# Tuning a nanobody against a bacterial ACT domain-containing protein

The target is a bacterial ACT domain-containing protein: MQHNLSTIVIVGENMKSQIGVTATATQALSREKINITMISQGSSEVSIMFVINSKDEKRAIKALYETFFQK

The starting nanobody, numbered sequentially along its chain: DVQLVESGGGLVNPGGSLRLSCAASGRSFSTSIMGWFRQAPGKEREFVVAIRRTEILGDAVSLEGRFTISRDNAKNTVYLQINSLRPEDTAVYYCASAQVYIRIGNTNILVVDYWGQGTLVTVSS

Computed backbone of the complex, before any changes:
Amino acid sequence: MQHNLSTIVIVGENMKSQIGVTATATQALSREKINITMISQGSSEVSIMFVINSKDEKRAIKALYETFFQK
Amino acid sequence: DVQLVESGGGLVNPGGSLRLSCAASGRSFSTSIMGWFRQAPGKEREFVVAIRRTEILGDAVSLEGRFTISRDNAKNTVYLQINSLRPEDTAVYYCASAQVYIRIGNTNILVVDYWGQGTLVTVSS
């Protein structure tokens, strides 16, 4: 059941590819002062999930795009 | 709001196949990113595959291409074809609706807004 939550899912083929992206993504959210309410690692170790309040979703998406695509 | 209802799960023998369906209601299905996740007993939910319109955005490499996503916009339905089933594929399979997909090398980021309630697939040993 959704209670105004959005889940940011980071999926990589190996842990090295994930570490850099995860750190960069988390840093982007932190700069926007977006609270992460839960962190969960997937069972296959190739996915990590961050839960945020949906009210922050548009700011989170903008921050992620700006950070990774610099546009 | 979006509601997602999965169906098609069941008990199947190893090597068998299943097709799961996810009926979506609410706004903007045809432009949504849709995906499948699964959660095995006692484990965390994990990514399986995602699609935007007709483009497959990515899939979990560990599944070795045995899982194929498709969608039918006229029926507001997304499908997951699961082939060559193994006991380790036993899980609750969840449909997801996402706003964003960002690809960075071998890493993908999705922002999921809505989850279905899941459909159980059991592969006998």

Every structure and effect here comes from a computer prediction, and nothing is measured in a lab.

1. What does L110I, which moves a side-chain branch in the binder's CDR3 loop, do to the starting design? Predicted binding is essentially unchanged. Leucine and isoleucine both make a backbone hydrogen bond with target V9, which may explain the tolerance, although the binder shifts a little. The starting design remains the incumbent, the best so far.

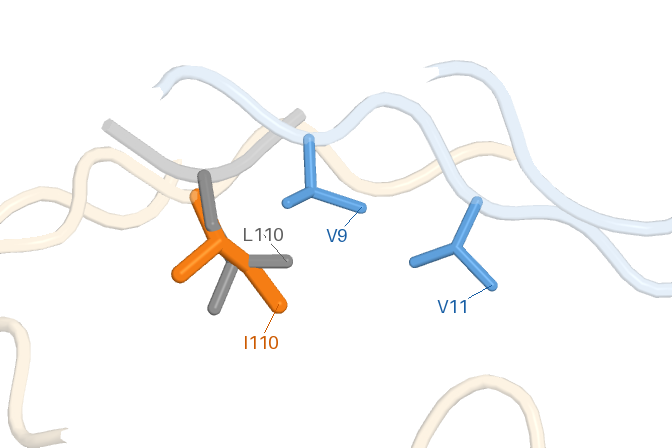
L110I beside target V9 and V11, with the old side chain gray, the new one orange and target residues blue. Only one of the repeated predictions is pictured each time, with dashes for its possible hydrogen bonds; only those that persist from model to model count as bonds in the text.

2. How does the CDR3 pair R103W and L110T fare? It is predicted to be harmless but no help, so the incumbent stays. The binder docks differently: position 103, formerly grazing target F69, now lies against target V9 and V11 and takes over the backbone bond to V9, while T110 is left brushing F69. One contact may compensate for the other.

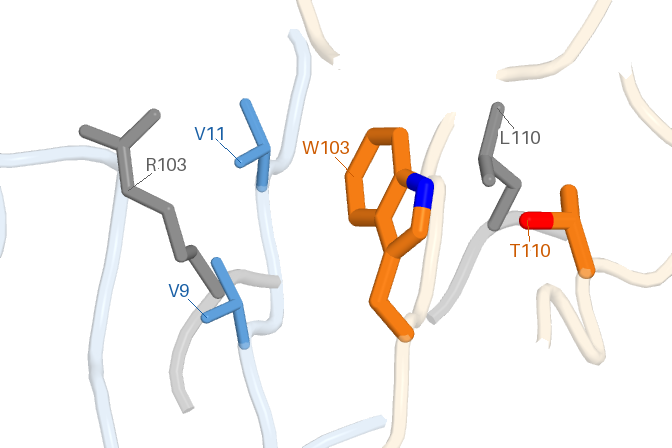
R103W and L110T with target V9 and V11, the old binder overlaid on the new pose.

3. Binder D113 in CDR3 sits near target E57, another negative charge, so what comes of lengthening it with D113E? Predicted affinity holds about level, and the replacement is dropped. The like charges separate as the binder shifts, but the glutamate finds no lasting partner.

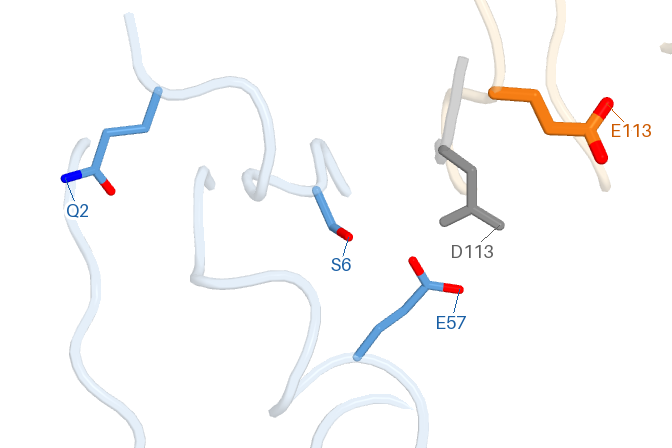
D113E with target Q2, S6 and E57.

4. What if CDR3 takes N106T, L110Y and V112H together? This design is predicted to weaken binding and is set aside. The original residues make backbone hydrogen bonds with target E13, V9 and T7, respectively, along a strand and the loop after it. The binder now sits differently, and none of the new residues keeps a steady contact, suggesting that this pairing matters.

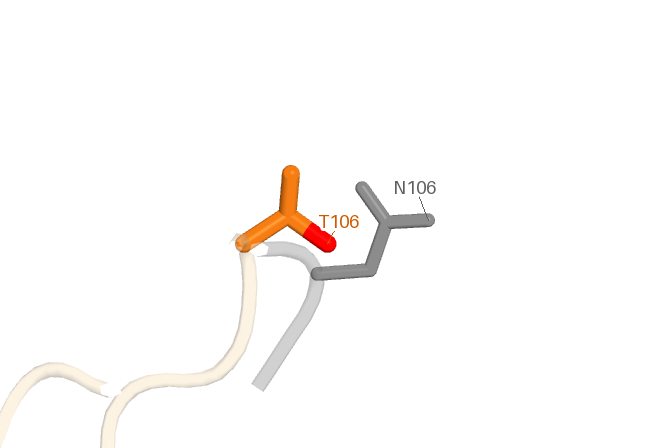
N106T, with the old binder overlaid on the new pose and no target residue near enough to draw.

5. Do Q99R and N106G, both in CDR3, make a difference? Predicted binding is improved, and this design becomes the incumbent. Binder Q99 only skims target E57 and I61, whereas the positive R99 forms a salt bridge with E57. Position 106 loses its backbone bond and packing with target E13, and a shift brings framework F47 against target V9 and S47. The salt bridge is a plausible cause, but neither replacement is tested alone.

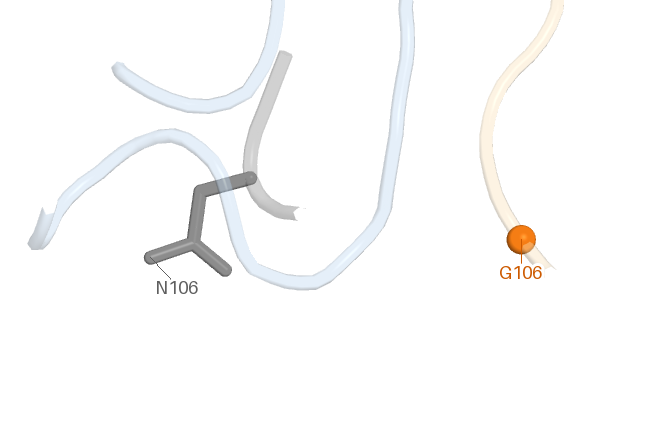
N106G, with the old binder superimposed on the new pose and no target residue within drawing range.

6. What happens when T107G removes a CDR3 side chain? Predicted affinity falls, so threonine stays. In the incumbent it rests against target F69, while glycine makes only glancing contact with target V11, G12 and F69. Lost packing and a floppier loop could both contribute.

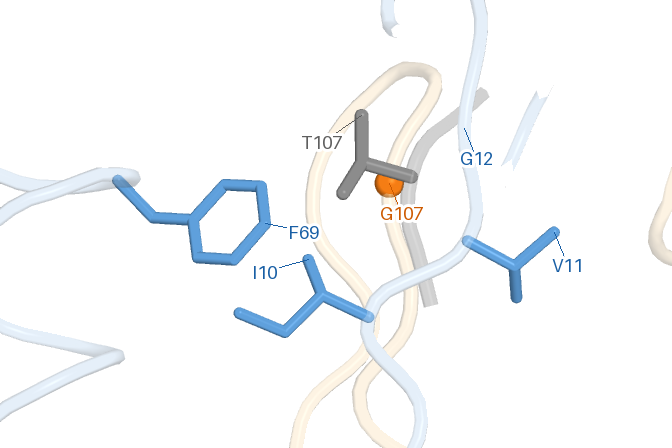
T107G among target I10, V11, G12 and F69.

7. Where do N108Q, V112G and D113F take CDR3? Together they are predicted to boost binding, and all three enter the incumbent. Positions 108 and 112 keep their backbone bonds to target V11 and T7, though glycine gives up valine's packing on T7. Binder D113 has no stable contact, but F113 lies against target T7 and V9. An aromatic ring plausibly suits this uncharged strand surface better than an acid, though its share of the gain is not isolated.

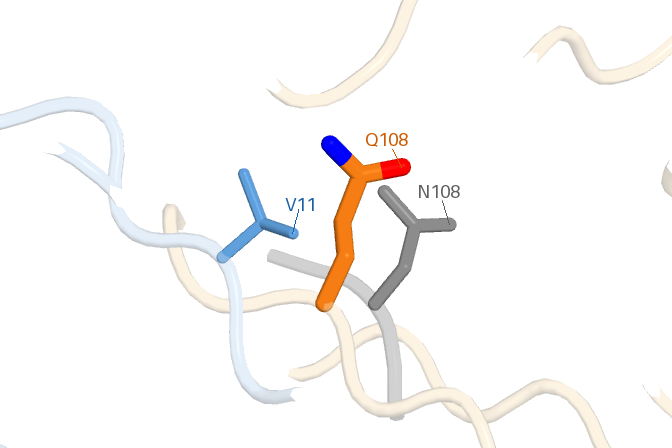
N108Q next to target V11.

8. How about D59Y in CDR2 with G106E and L110I in CDR3? The combination is predicted to be harmful and is not kept. Position 59 stays at the fringe near target V46, and positions 106 and 110 retain the incumbent's backbone bonds to target E13 and V9. However, framework E46 and F47 lose hydrogen bonds to target S43, and binder E55 comes close to target E13. Those losses, or acids gathering around E13, may be responsible.

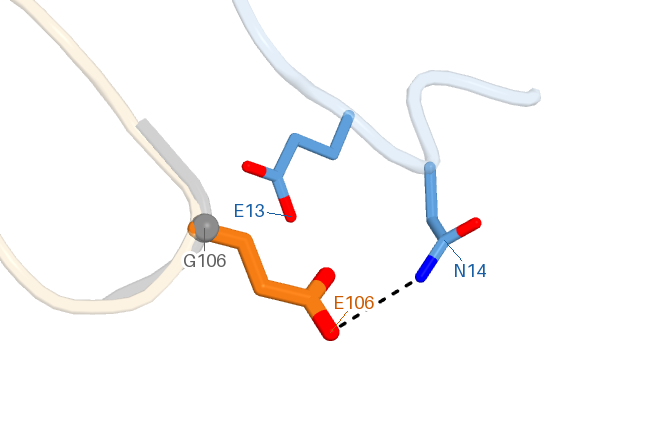
G106E beside target E13 and N14.

9. What follows from T107V and V111P in CDR3? Predicted binding is sharply reduced, and the incumbent stands. In a different docking arrangement, position 107 moves from target F68 to I61 and Y65, while position 111 leaves target I8, E57 and I61 for V21 and F68. Proline restricts the backbone and lacks an amide hydrogen, so it may disrupt strand pairing, though T107V could also be to blame.

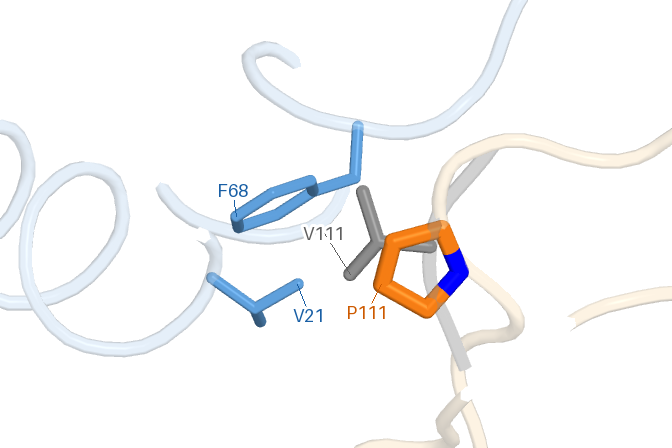
V111P with target V21 and F68, the old binder laid over the new pose.

10. And if CDR3 receives G106D, Q108D and V111I? These replacements are predicted to diminish binding greatly and are discarded. The binder reorients, positions 106 and 108 lose their backbone bonds to target E13 and V11, and position 111 again moves to target V21 and F68. Repulsion between the new aspartates and target E13 is one reasonable reading.

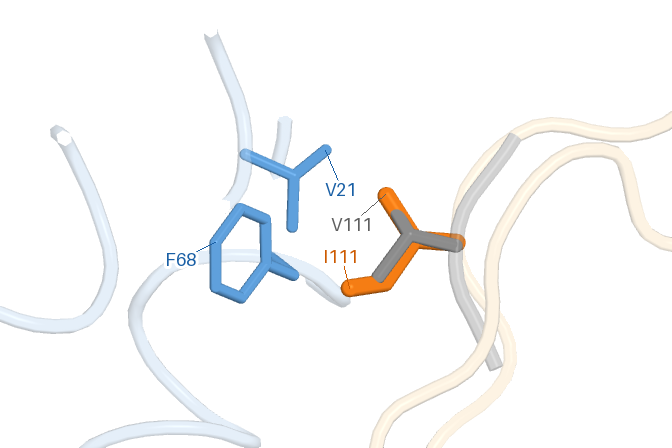
V111I with target V21 and F68, the old binder overlaid on the new pose.

11. What is the effect of G58I in CDR2 plus G105L and L110A in CDR3? Predicted affinity falls, leaving the incumbent in place. Like the glycines they replace, I58 and L105 hardly reach the target. Binder A110 keeps the backbone bond to target V9, but framework F47 loses its hold on target S43 and S47. A new salt bridge from binder R103 to target E13 apparently does not make up the difference.

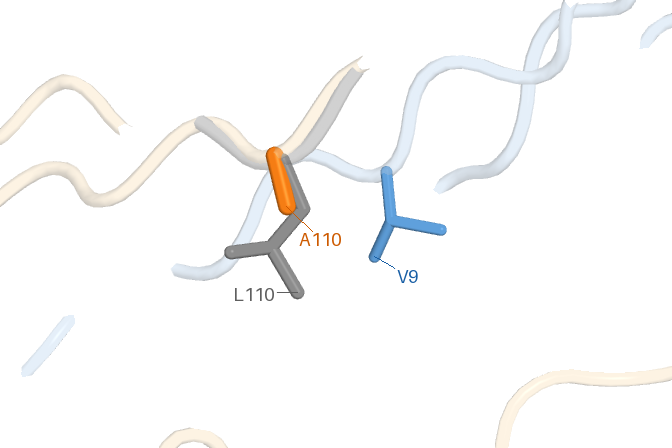
L110A next to target V9.

12. How does L110Y behave on its own? It is predicted to be very harmful, so leucine is retained. Tyrosine preserves the backbone bond to target V9 and adds packing on target V9 and V11, while framework L63 loses contact with target S43. These contacts do not explain so large a drop.

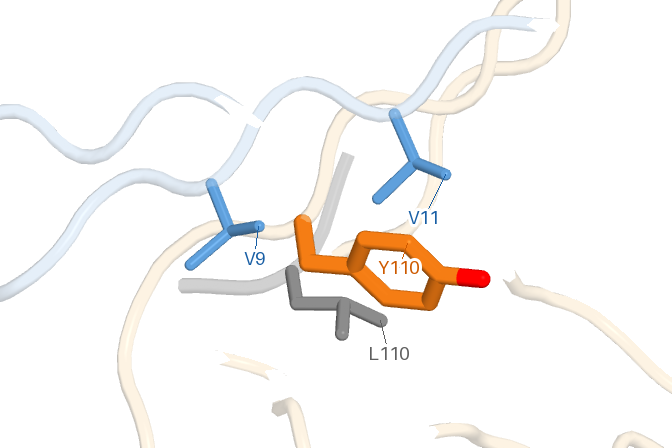
L110Y with target V9 and V11.

13. What does a positive charge do at position 106, through G106R? It is predicted to strengthen binding, and the design becomes the incumbent. Arginine keeps glycine's backbone bond to target E13, and also lies against that glutamate and forms a salt bridge with it. Nearby, binder T107 gains contact with target G12 and a hydrogen bond to the backbone of target S17. This replacement comes alone, so it earns the credit, probably through charge pairing.

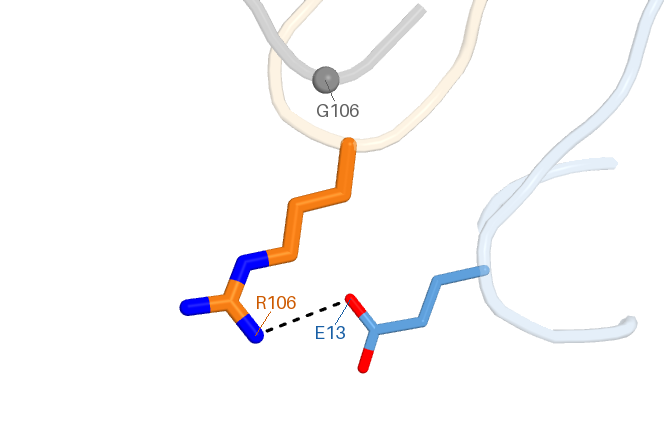
G106R beside target E13.

14. What about R106L together with I109M in CDR3? Predicted binding is reduced, and neither is adopted. Leucine holds the backbone bond to target E13 but loses the salt bridge and packing. Binder I109 nestles against target I10, V21 and F68, whereas methionine touches target I10 and L64. Either the missing charge or the altered hydrophobic fit could account for the decline.

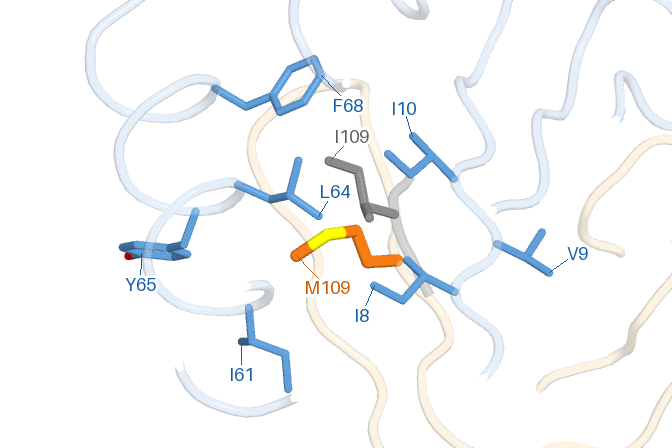
I109M among target I8, I10, L64, F68 and their neighbors.

15. Does pairing D59N with L110I change anything? The pair is predicted to weaken binding and is passed over. Binder D59 now rests on target V46, which asparagine scarcely reaches, and binder R106 loses its packing on target E13. Position 110 keeps its backbone bond to target V9. Since L110I is neutral in the starting design, suspicion leans toward D59N, though the surrounding sequence has since changed.

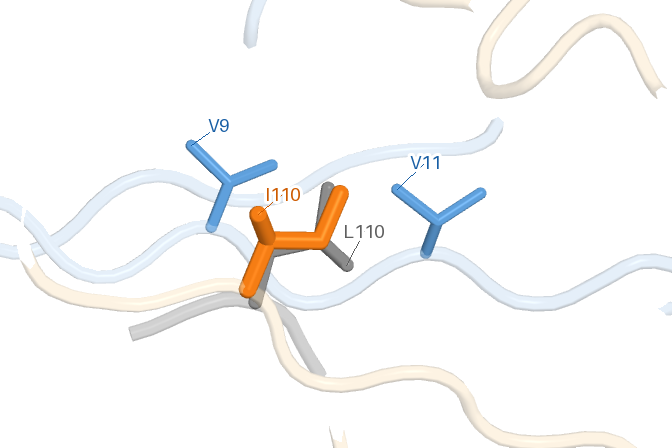
L110I with target V9 and V11.

16. What does L57M in CDR2 bring? Predicted binding is about the same, so the incumbent keeps leucine. Methionine settles against target V11, which leucine only brushes, but framework E46 and F47 lose contacts with target S43, and binder T107 loses a hydrogen bond to target S17. The gain and losses may cancel.

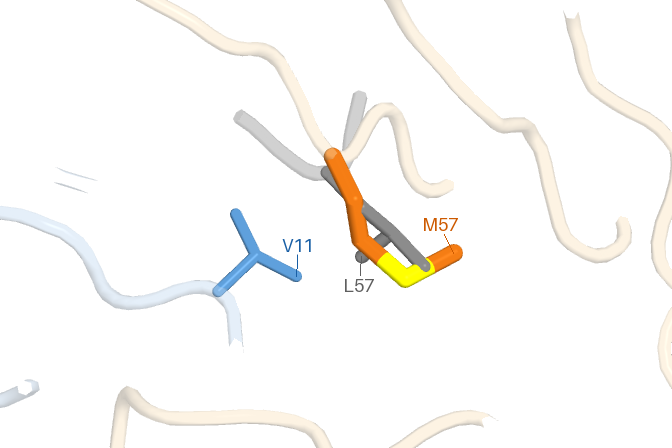
L57M next to target V11.

The best design overall is design 13, which carries Q99R, N106R (by way of glycine), N108Q, V112G and D113F. Its predicted binding is far stronger than the starting nanobody's, and its interface is modelled with confidence.

Its sequence is: DVQLVESGGGLVNPGGSLRLSCAASGRSFSTSIMGWFRQAPGKEREFVVAIRRTEILGDAVSLEGRFTISRDNAKNTVYLQINSLRPEDTAVYYCASARVYIRIGRTQILVGFYWGQGTLVTVSS

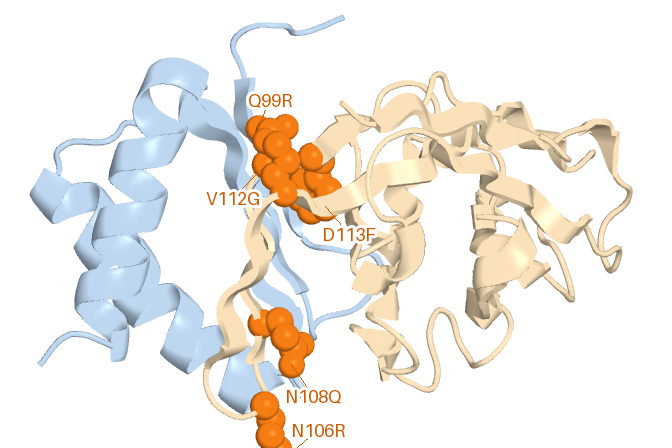
The whole final complex, with the target pale blue, the binder pale orange and side chains that differ from the start as orange spheres.

The predictions favor a CDR3 that runs alongside the target's strand, with binder positions 106, 108, 110 and 112 making backbone hydrogen bonds to target E13, V11, V9 and T7. Hydrophobic binder residues V100, I102, I104, I109 and V111 cover a surface that includes target I8, I10, V21, I61, F68 and F69, and threonine is preferred to glycine at 107. The framework takes part too, with binder F37 on target V9 and M49, and binder F47 on target V9, V11 and S47.

They also favor positive side chains facing the target's acids, most clearly arginine at 106 against E13. Arginine at 99 against target E57 and phenylalanine at 113 over target T7 and V9 look useful, though each arrives with other replacements. The clearest thing to avoid is tyrosine at 110, where leucine serves well. On the weaker evidence of combined replacements, the predictions also disfavor acids at 106 or 108, proline at 111, and changes that pull CDR3 away from its backbone pairing.